# Antibody Fv variants against a glycolipid transfer protein domain

The surface covered by the binder was a largely hydrophobic loop and the helix following it, with a more polar patch to one side. It belonged to a glycolipid transfer protein domain-containing protein from leotiomyceta, of which the sequence here may be a single domain. All structures and outcomes below were computed, and none was measured.

Target sequence: MLGNIKKIRDRQLAAPLESETLQELVVNELKTKKHVATEGLIWLVRGLDFTCIALSQNVQLTTEELSVSFRNAYGSTLKPHHSFLVKPIFSAAMSACPYRKDFYVKLGDDQEAVHQGLTVWLKALETQVAILKGFLDRPEAKW

Starting antibody Fv: VH: QVQLVQSGAEVKKPGASVKVSCKAFGYGLALAMIHWVRQAPGQGLEWVGWIALLNGETNYAQKFQGRVTMTRDTSISTAYMELSRLRSDDTAVYYCARFNGDENAFDIWGQGTMVTVSS VL: DIQMTQSPSSVSASVGDRVTIACRASESVGNFLNWYQQRPGKAPQLLIYAASRLQSGVPSRFSGSGSGTDFTLTINSLQPEDFATYYCQQTYSSTVTFGGGTKLEIK

Predicted starting complex, target first:
């Protein structure tokens, strides 16, 4: 994730007038026949989509453990893009998720406020991810 | 910056076992996967297997199934490869390498450990 | 296992030459194809990942291309420090495989 953020930031710093929005960054980078930052953005959006789907499911399904929510989200977001070597790394990480009770207690004392805050935050994230996914599926974001 | 430092050269008789260590220095090892690759004198690279350091999961090349065991000790950031029932054609340099999941490549290699099997 | 066939097995070339090395996978590996440089007596070093992406610090005279089953490493304007053995590697499957290597000798 940090490596993909760096790719996007390096492009923005190298061509700031052509990179004021993420969409401008993609279109103008691809005109140069390069796609380092565009690939970085694709992977960043995939990671955010994964996180968004997992946490949104866990907030809604109040008896489901985080590891189950993340494994389900992995299958629909990241797994199709991962090699068979990356998959065991993610499986191990998802098995290390905290138990639901331990996770939500750490976010705050008022559990209704935690739930409401997460719901608002996740809805905003979902909207941003959907916009970026829609753009990245367009022909002008392909190479 | 991650570095991988391997144990020293070993000379073994046929039928013996050898255990090579690979100690990681630096940050970022917690989600890492260590691969082992060997190279016989004058030959190419041959993959032996991997170990995931977080949970100890392993996968071995079919050629080494039943003879290789990979383990780790997370308290000292060290991975191990043990090869049993050694034969003269196991004579090789044994490398450990970090698999970088962002690149899907081995971005950091140990210096290699020469294992000589002679009667 | 996915077999990686590398050609030629050796090549002699002069400084300034363009050298091309081929790698063929027995089944598609997408772009999960890497190139390594190994100098005599040293561990391999990552040169190119994801078929075409240069590792940090690798000179721009190196390039990689291809996808699926057919891949190429190209060295433009060969330099004396480029004499080494080059290996392709697939990291698509659960079992990693390398090509047989290409030894590049400078005339």
């Amino acid at each position: 994730m940090l490596g993909n953020i760096k790719k996007i930031r390096d492009r923005q710093l190298a061509a700031p007038l052509e990179s004021e929005t993420l969409q401008e960054l993609v279109v103008n980078e691809l005109k140069t026949k390069k796609h380092v930052a565009t690939e970085g953005l694709i992977w960043l959006v995939r990671g955010l989509d994964f996180t968004c789907i997992a946490l949104s499911q866990n907030v809604q399904l109040t008896t489901e453990e985080l590891s189950v929510s993340f494994r389900n989200a992995y299958g629909s977001t990241l797994k199709p893009h991962h090699s068979f070597l990356v998959k065991p790394i993610f499986s191990a990480a998802m098995s290390a998720c905290p138990y639901r009770k331990d996770f939500y207690v750490k976010l705050g004392d008022d559990q209704e406020a935690v739930h409401q805050g997460l719901t608002v935050w996740l809805k905003a994230l979902e909207t941003q991810v959907a916009i970026l996914k829609g753009f990245l599926d367009r022909p002008e974001a392909k190479w | 910056q991650v570095q991988l430092v391997q144990s020293g050269a070993e000379v073994k008789k046929p039928g013996a076992s050898v255990k090579v260590s690979c100690k990681a220095f630096g940050y970022g090892l917690a989600l890492a996967m260590i691969h082992w690759v060997r190279q016989a004198p004058g030959q190419g690279l041959e993959w032996v297997g991997w170990i995931a350091l977080l949970n100890g999961e392993t996968n071995y090349a079919q050629k080494f199934q039943g003879r290789v065991t990979m383990t780790r000790d997370t308290s000292i950031s060290t991975a191990y490869m043990e090869l049993s029932r050694l034969r003269s054609d196991d004579t090789a340099v044994y490398y450990c390498a970090r698999f970088n999941g962002d690149e899907n490549a081995f971005d950091i290699w140990g210096q290699g450990t020469m294992v000589t099997v002679s009667s | 296992d996915i077999q990686m066939t590398q050609s030629p097995s050796s090549v002699s070339a002069s400084v300034g030459d363009r050298v091309t090395i081929a790698c063929r996978a027995s089944e598609s590996v997408g772009n999960f194809l890497n190139w390594y440089q190994q100098r005599p007596g040293k561990a391999p070093q990552l040169l190119i990942y994801a078929a075409s992406r240069l590792q940090s610090g690798v000179p721009s005279r190196f390039s990689g291309s291809g996808s699926g089953t057919d891949f190429t490493l190209t060295i433009n304007s060969l330099q004396p420090e480029d004499f080494a053995t080059y290996y392709c590697q697939q990291t698509y499957s659960s079992t990693v495989t390398f090509g047989g290597g290409t030894k590049l000798e400078i005339k």

Residues were numbered sequentially along each chain, without an antibody numbering scheme, and binder residues are marked VH or VL. Each step was made from, and compared with, the best design up to that point, called the parent sequence.

## Target Leu85 and the adjoining helix

The first step made the swap VL T91R in CDR-L3, where threonine had rested against target Leu85. The predicted outcome for binding was a large decline, and the parent sequence was kept. The variant could not be placed reliably on the target. A long, charged arginine was probably hard to accommodate beside a hydrophobic leucine.

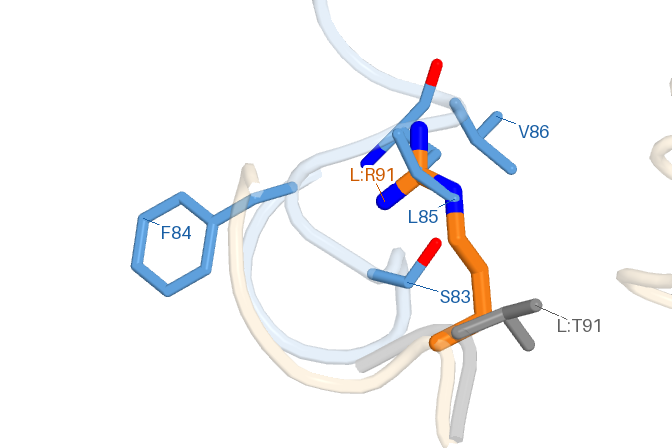
VL T91R laid onto the parent's pose near target Ser83, Phe84, Leu85 and Val86, with the old side chain gray, the new one orange and target residues blue. Dashes in these pictures mark polar contacts in a single prediction; only those that persist from model to model count as bonds in the text.

VH M33I replaced a CDR-H1 methionine that lay against target Pro88 and Ile89. Predicted binding by the variant trailed that of the parent sequence, and the swap was dropped. No dependable binding geometry emerged. Isoleucine is also hydrophobic, so its shorter reach and branching near the backbone may have been the difficulty.

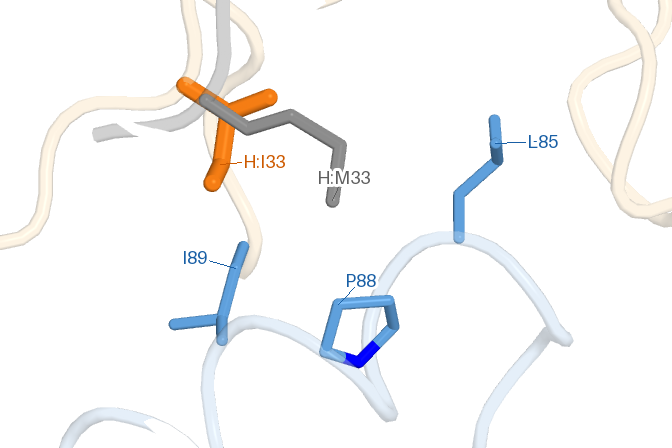
VH M33I beside target Leu85, Pro88 and Ile89.

VH M33Q changed the same methionine, again next to target Pro88 and Ile89. The swap appeared beneficial to modelled binding and was carried forward. Glutamine kept the Ile89 contact and hydrogen-bonded to the backbone of target Leu85, although packing on Pro88 was lost, as was that of VH Asn55 on target Ala92. An unbranched stem with a polar tip seemed to preserve methionine's reach while satisfying a backbone group.

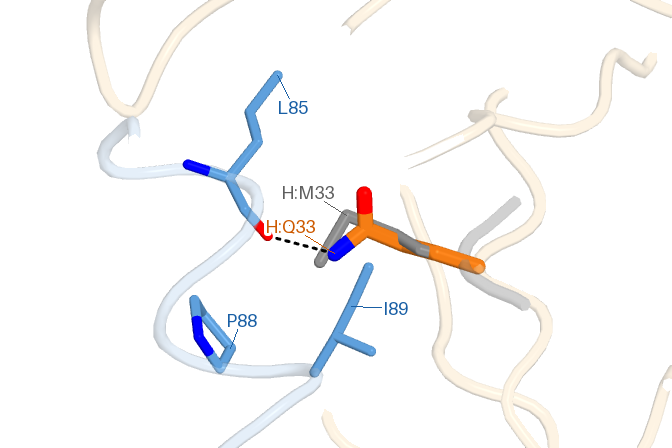
VH M33Q beside target Leu85, Pro88 and Ile89.

VH E57I altered a CDR-H2 glutamate that only grazed target Pro88. Set against the parent sequence, the variant was computed to bind worse and was not retained. Isoleucine made no lasting contact with the target. The loss of so marginal a contact did not readily explain the decline.

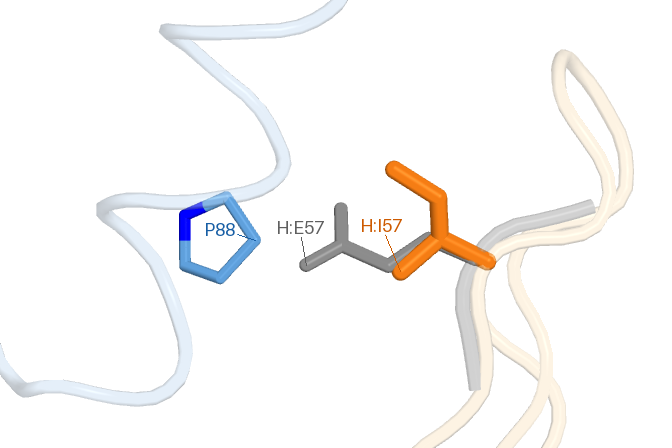
VH E57I near target Pro88.

VL T91W returned to the threonine that sat against target Leu85. Predicted binding worsened sharply, and threonine stayed. As with arginine, the complex could not be modelled with confidence. Since a charged and an aromatic replacement fared alike, limited room was the likeliest shared cause.

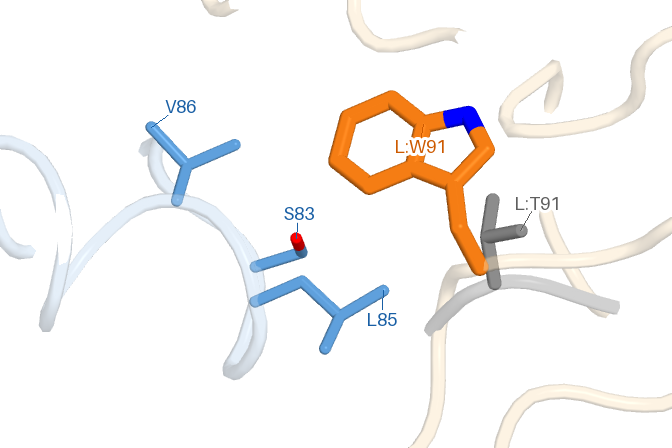
VL T91W beside target Ser83, Leu85 and Val86.

## The target loop from Ser83 to Leu85

The next step combined VH D102P in CDR-H3 with VL S94W in CDR-L3. The aspartate had brushed target Met1, and the serine had lightly touched target Phe84 and Leu85. The computed outcome for binding was a steep decline, and neither swap was kept. The variant had no reliable placement. Proline may have distorted its loop, or tryptophan may have crowded the target, but the two effects could not be separated.

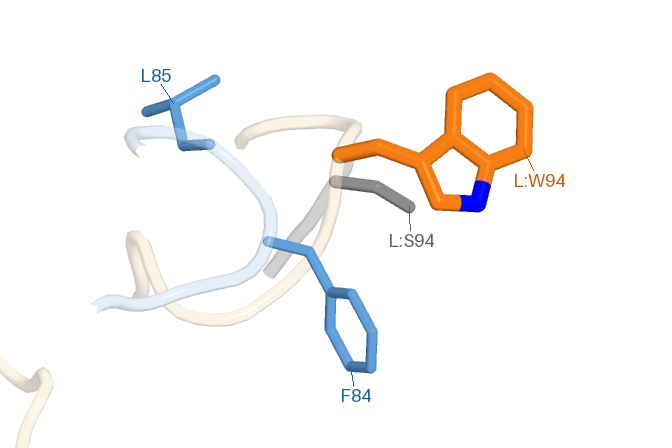
VL S94W beside target Phe84 and Leu85.

VH N104W replaced a CDR-H3 asparagine that hydrogen-bonded to target Ser83. Predicted binding fell far behind that of the parent sequence, which was retained. Tryptophan lay against target Trp43 and Val86, and a hydrogen bond involving backbone appeared between VL Thr91 and target Ser83. These additions apparently did not make up for losing a compact polar partner for the serine.

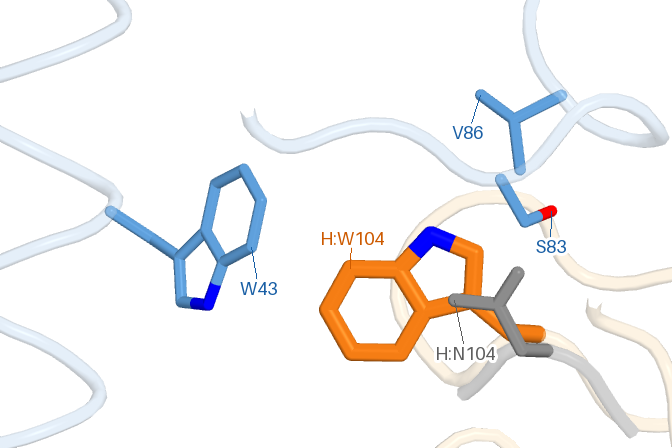
VH N104W among target Trp43, Ser83 and Val86.

## CDR-H2 and its neighbours along the helix

VH W50Y exchanged the CDR-H2 tryptophan that covered target Pro88 for a smaller aromatic residue. The swap appeared inconsequential for predicted binding and was not adopted. Tyrosine leaned on target Leu85 instead, suggesting that one hydrophobic contact had been traded for another of similar value.

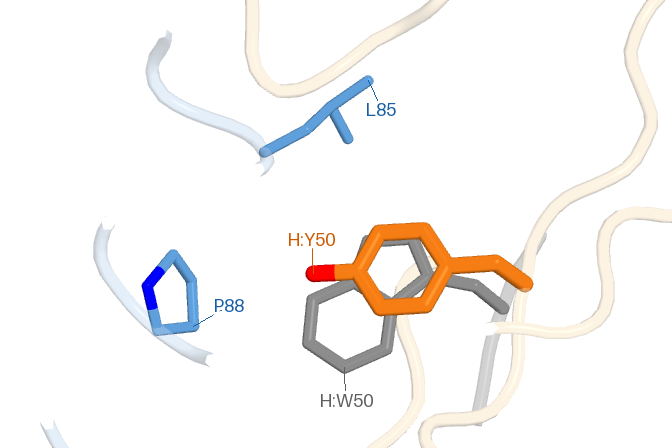
VH W50Y beside target Leu85 and Pro88.

VH N55H changed an asparagine that by then only skimmed target Ala92. Relative to the parent sequence, computed binding was worse, so asparagine remained. Histidine made fuller contact with Ala92, which left the decline unexplained by the contacts.

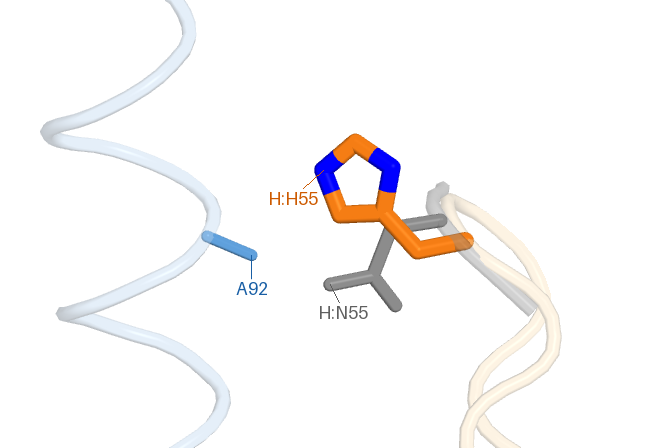
VH N55H near target Ala92.

VH W50G was paired with VL S93T. The tryptophan had rested on target Pro88, while the CDR-L3 serine had made only glancing contact with target Phe84 and Leu85. Modelled binding worsened greatly, and both swaps were discarded. No trustworthy arrangement of the complex was obtained. Removal of the aromatic ring was a plausible cause, given that tyrosine had been tolerated, but neither swap was tested alone.

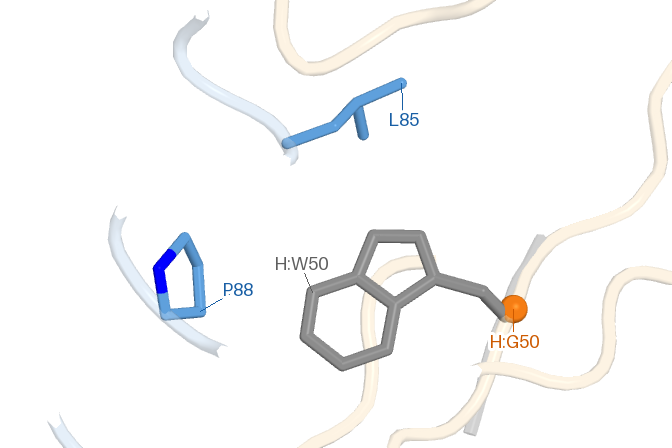
VH W50G laid onto the parent's pose near target Leu85 and Pro88.

Another step shortened two CDR-H2 side chains through VH L54A and VH E57D. The leucine had lain against target Ala92, and the glutamate had just reached target Pro88. The predicted outcome for binding was a decline, and the parent sequence stood. Neither new residue held steady contact with the target. Lost hydrophobic packing may have contributed, although the earlier E57I result suggested that replacing the glutamate could also carry a cost.

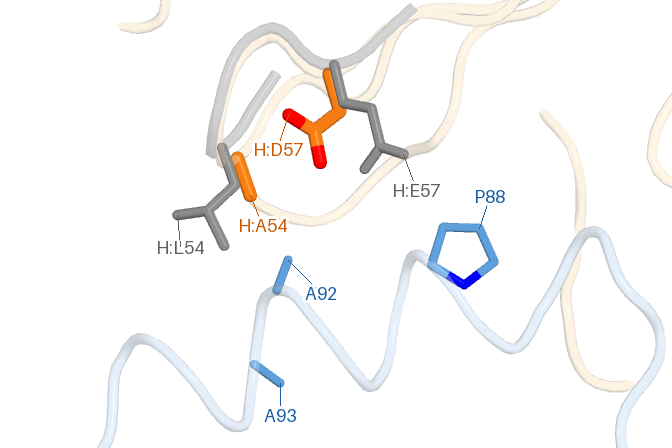
VH L54A and VH E57D near target Pro88, Ala92 and Ala93.

VH L54W was combined with VH G101P, replacing the leucine on target Ala92 and a CDR-H3 glycine that scarcely met target Val86. Predicted binding surpassed that of the parent sequence, and both swaps were carried forward. Tryptophan spread across target Pro88, Ile89 and Ala92, while proline settled against target Val86 and Ile89. Broader coverage of the nonpolar helix face probably helped, perhaps along with a stiffer CDR-H3, but the gain could be assigned only to the pair.

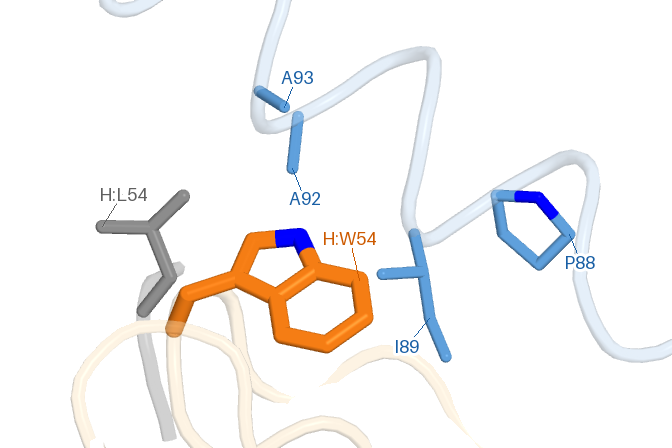
VH L54W beside target Pro88, Ile89, Ala92 and Ala93.

VH L31I and VH N104S were introduced together. The CDR-H1 leucine had contacted target Ile89 and Ala93, and the asparagine had hydrogen-bonded to target Ser83. The pair appeared highly detrimental to computed binding and was dropped. The variant's position on the target was uncertain. Serine may have been too short to preserve the hydrogen bond, which N104W had also lost, but altered branching at VH position 31 could have mattered as well.

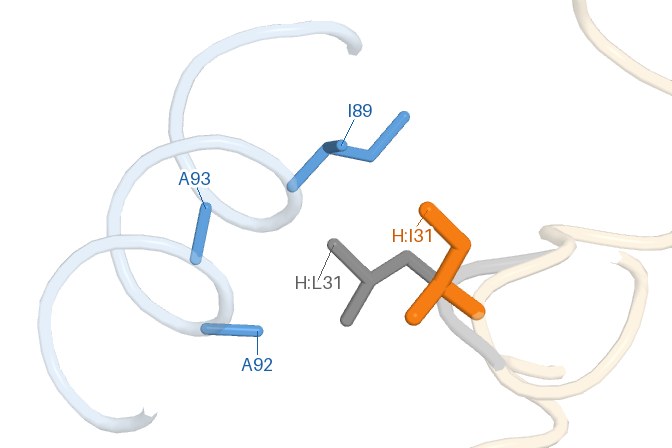
VH L31I laid onto the parent's pose near target Ile89, Ala92 and Ala93.

VH A52L enlarged a CDR-H2 alanine that had no consistent contact with the target. Compared with the parent sequence, the variant was predicted to bind better, and the swap was kept. Leucine reached target Ile89, while VH Trp54 gave up target Pro88 and Ile89 and gained Ala96. VL Ser94 came against target Phe84 and VL Val96 regained contact with target Leu85, but the backbone hydrogen bond between VL Tyr92 and target Phe84 was lost. Leucine likely filled a gap over the helix, though the wider rearrangement may also have contributed.

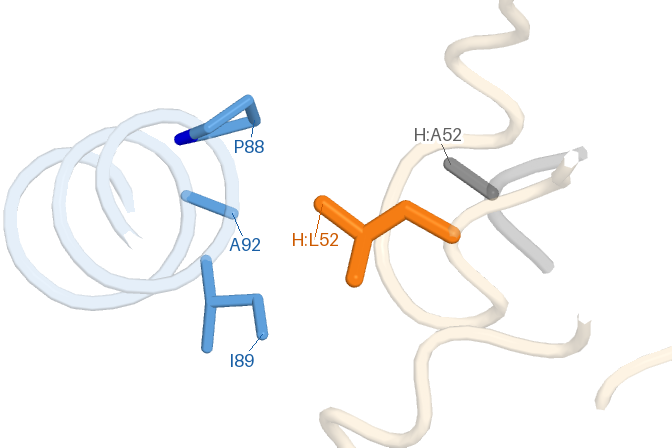
VH A52L beside target Pro88, Ile89 and Ala92.

## The polar patch facing CDR-L2

VL R53N replaced an arginine that formed a salt bridge with target Glu39 and a hydrogen bond with target His35. Predicted binding held at about the same level, and the parent sequence was kept. Asparagine made only faint contact with target Val36 and Glu39. The arginine's interactions may have offered little net benefit, as often happens where water competes for polar groups.

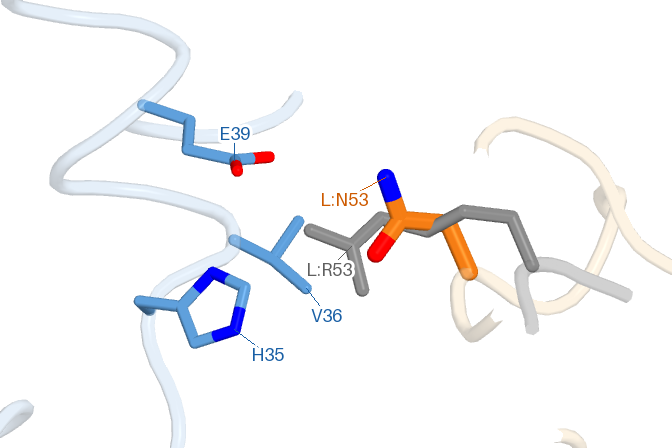
VL R53N near target His35, Val36 and Glu39.

## The interface as a whole

The best design overall carried VH M33Q, A52L, L54W and G101P, with VL unchanged. It was predicted to bind far better than the starting Fv, and its interface was modelled with moderate confidence.

Final sequence: VH: QVQLVQSGAEVKKPGASVKVSCKAFGYGLALAQIHWVRQAPGQGLEWVGWILLWNGETNYAQKFQGRVTMTRDTSISTAYMELSRLRSDDTAVYYCARFNPDENAFDIWGQGTMVTVSS VL: DIQMTQSPSSVSASVGDRVTIACRASESVGNFLNWYQQRPGKAPQLLIYAASRLQSGVPSRFSGSGSGTDFTLTINSLQPEDFATYYCQQTYSSTVTFGGGTKLEIK

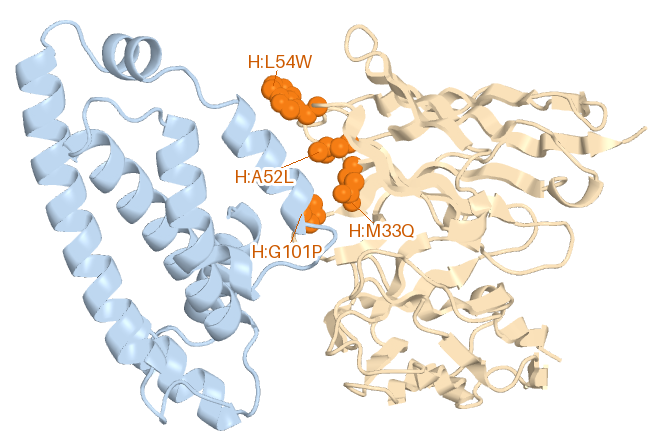
The whole final complex, with the target pale blue, the binder pale orange and side chains that differ from the start shown as orange spheres.

The predictions favored broad hydrophobic coverage of the target from Leu85 along the helix to Ala96. This meant leucine at VH 52, an aromatic ring at VH 50, and tryptophan at VH 54 together with proline at VH 101. They also favored two amide side chains as hydrogen-bond partners: VH Gln33 for the backbone of target Leu85, and VH Asn104 for target Ser83. A small residue, threonine, was preferred at VL 91, whereas the salt bridge from VL Arg53 appeared dispensable. VH Leu31, His35 and Phe99 and VL Phe32, Ser94 and Val96 completed the modelled interface, but none was varied alone.

The predictions argued against bulky residues at VL 91 or VH 104, isoleucine at VH 33 or 57, and histidine at VH 55. Less certainly, because the swaps came in pairs, they also disfavored cutting back the side chains at VH 50, 54 or 104. Added bulk was favored where it met the nonpolar helix face around target Ile89 and left the hydrogen bonds to target Ser83 and Leu85 in place.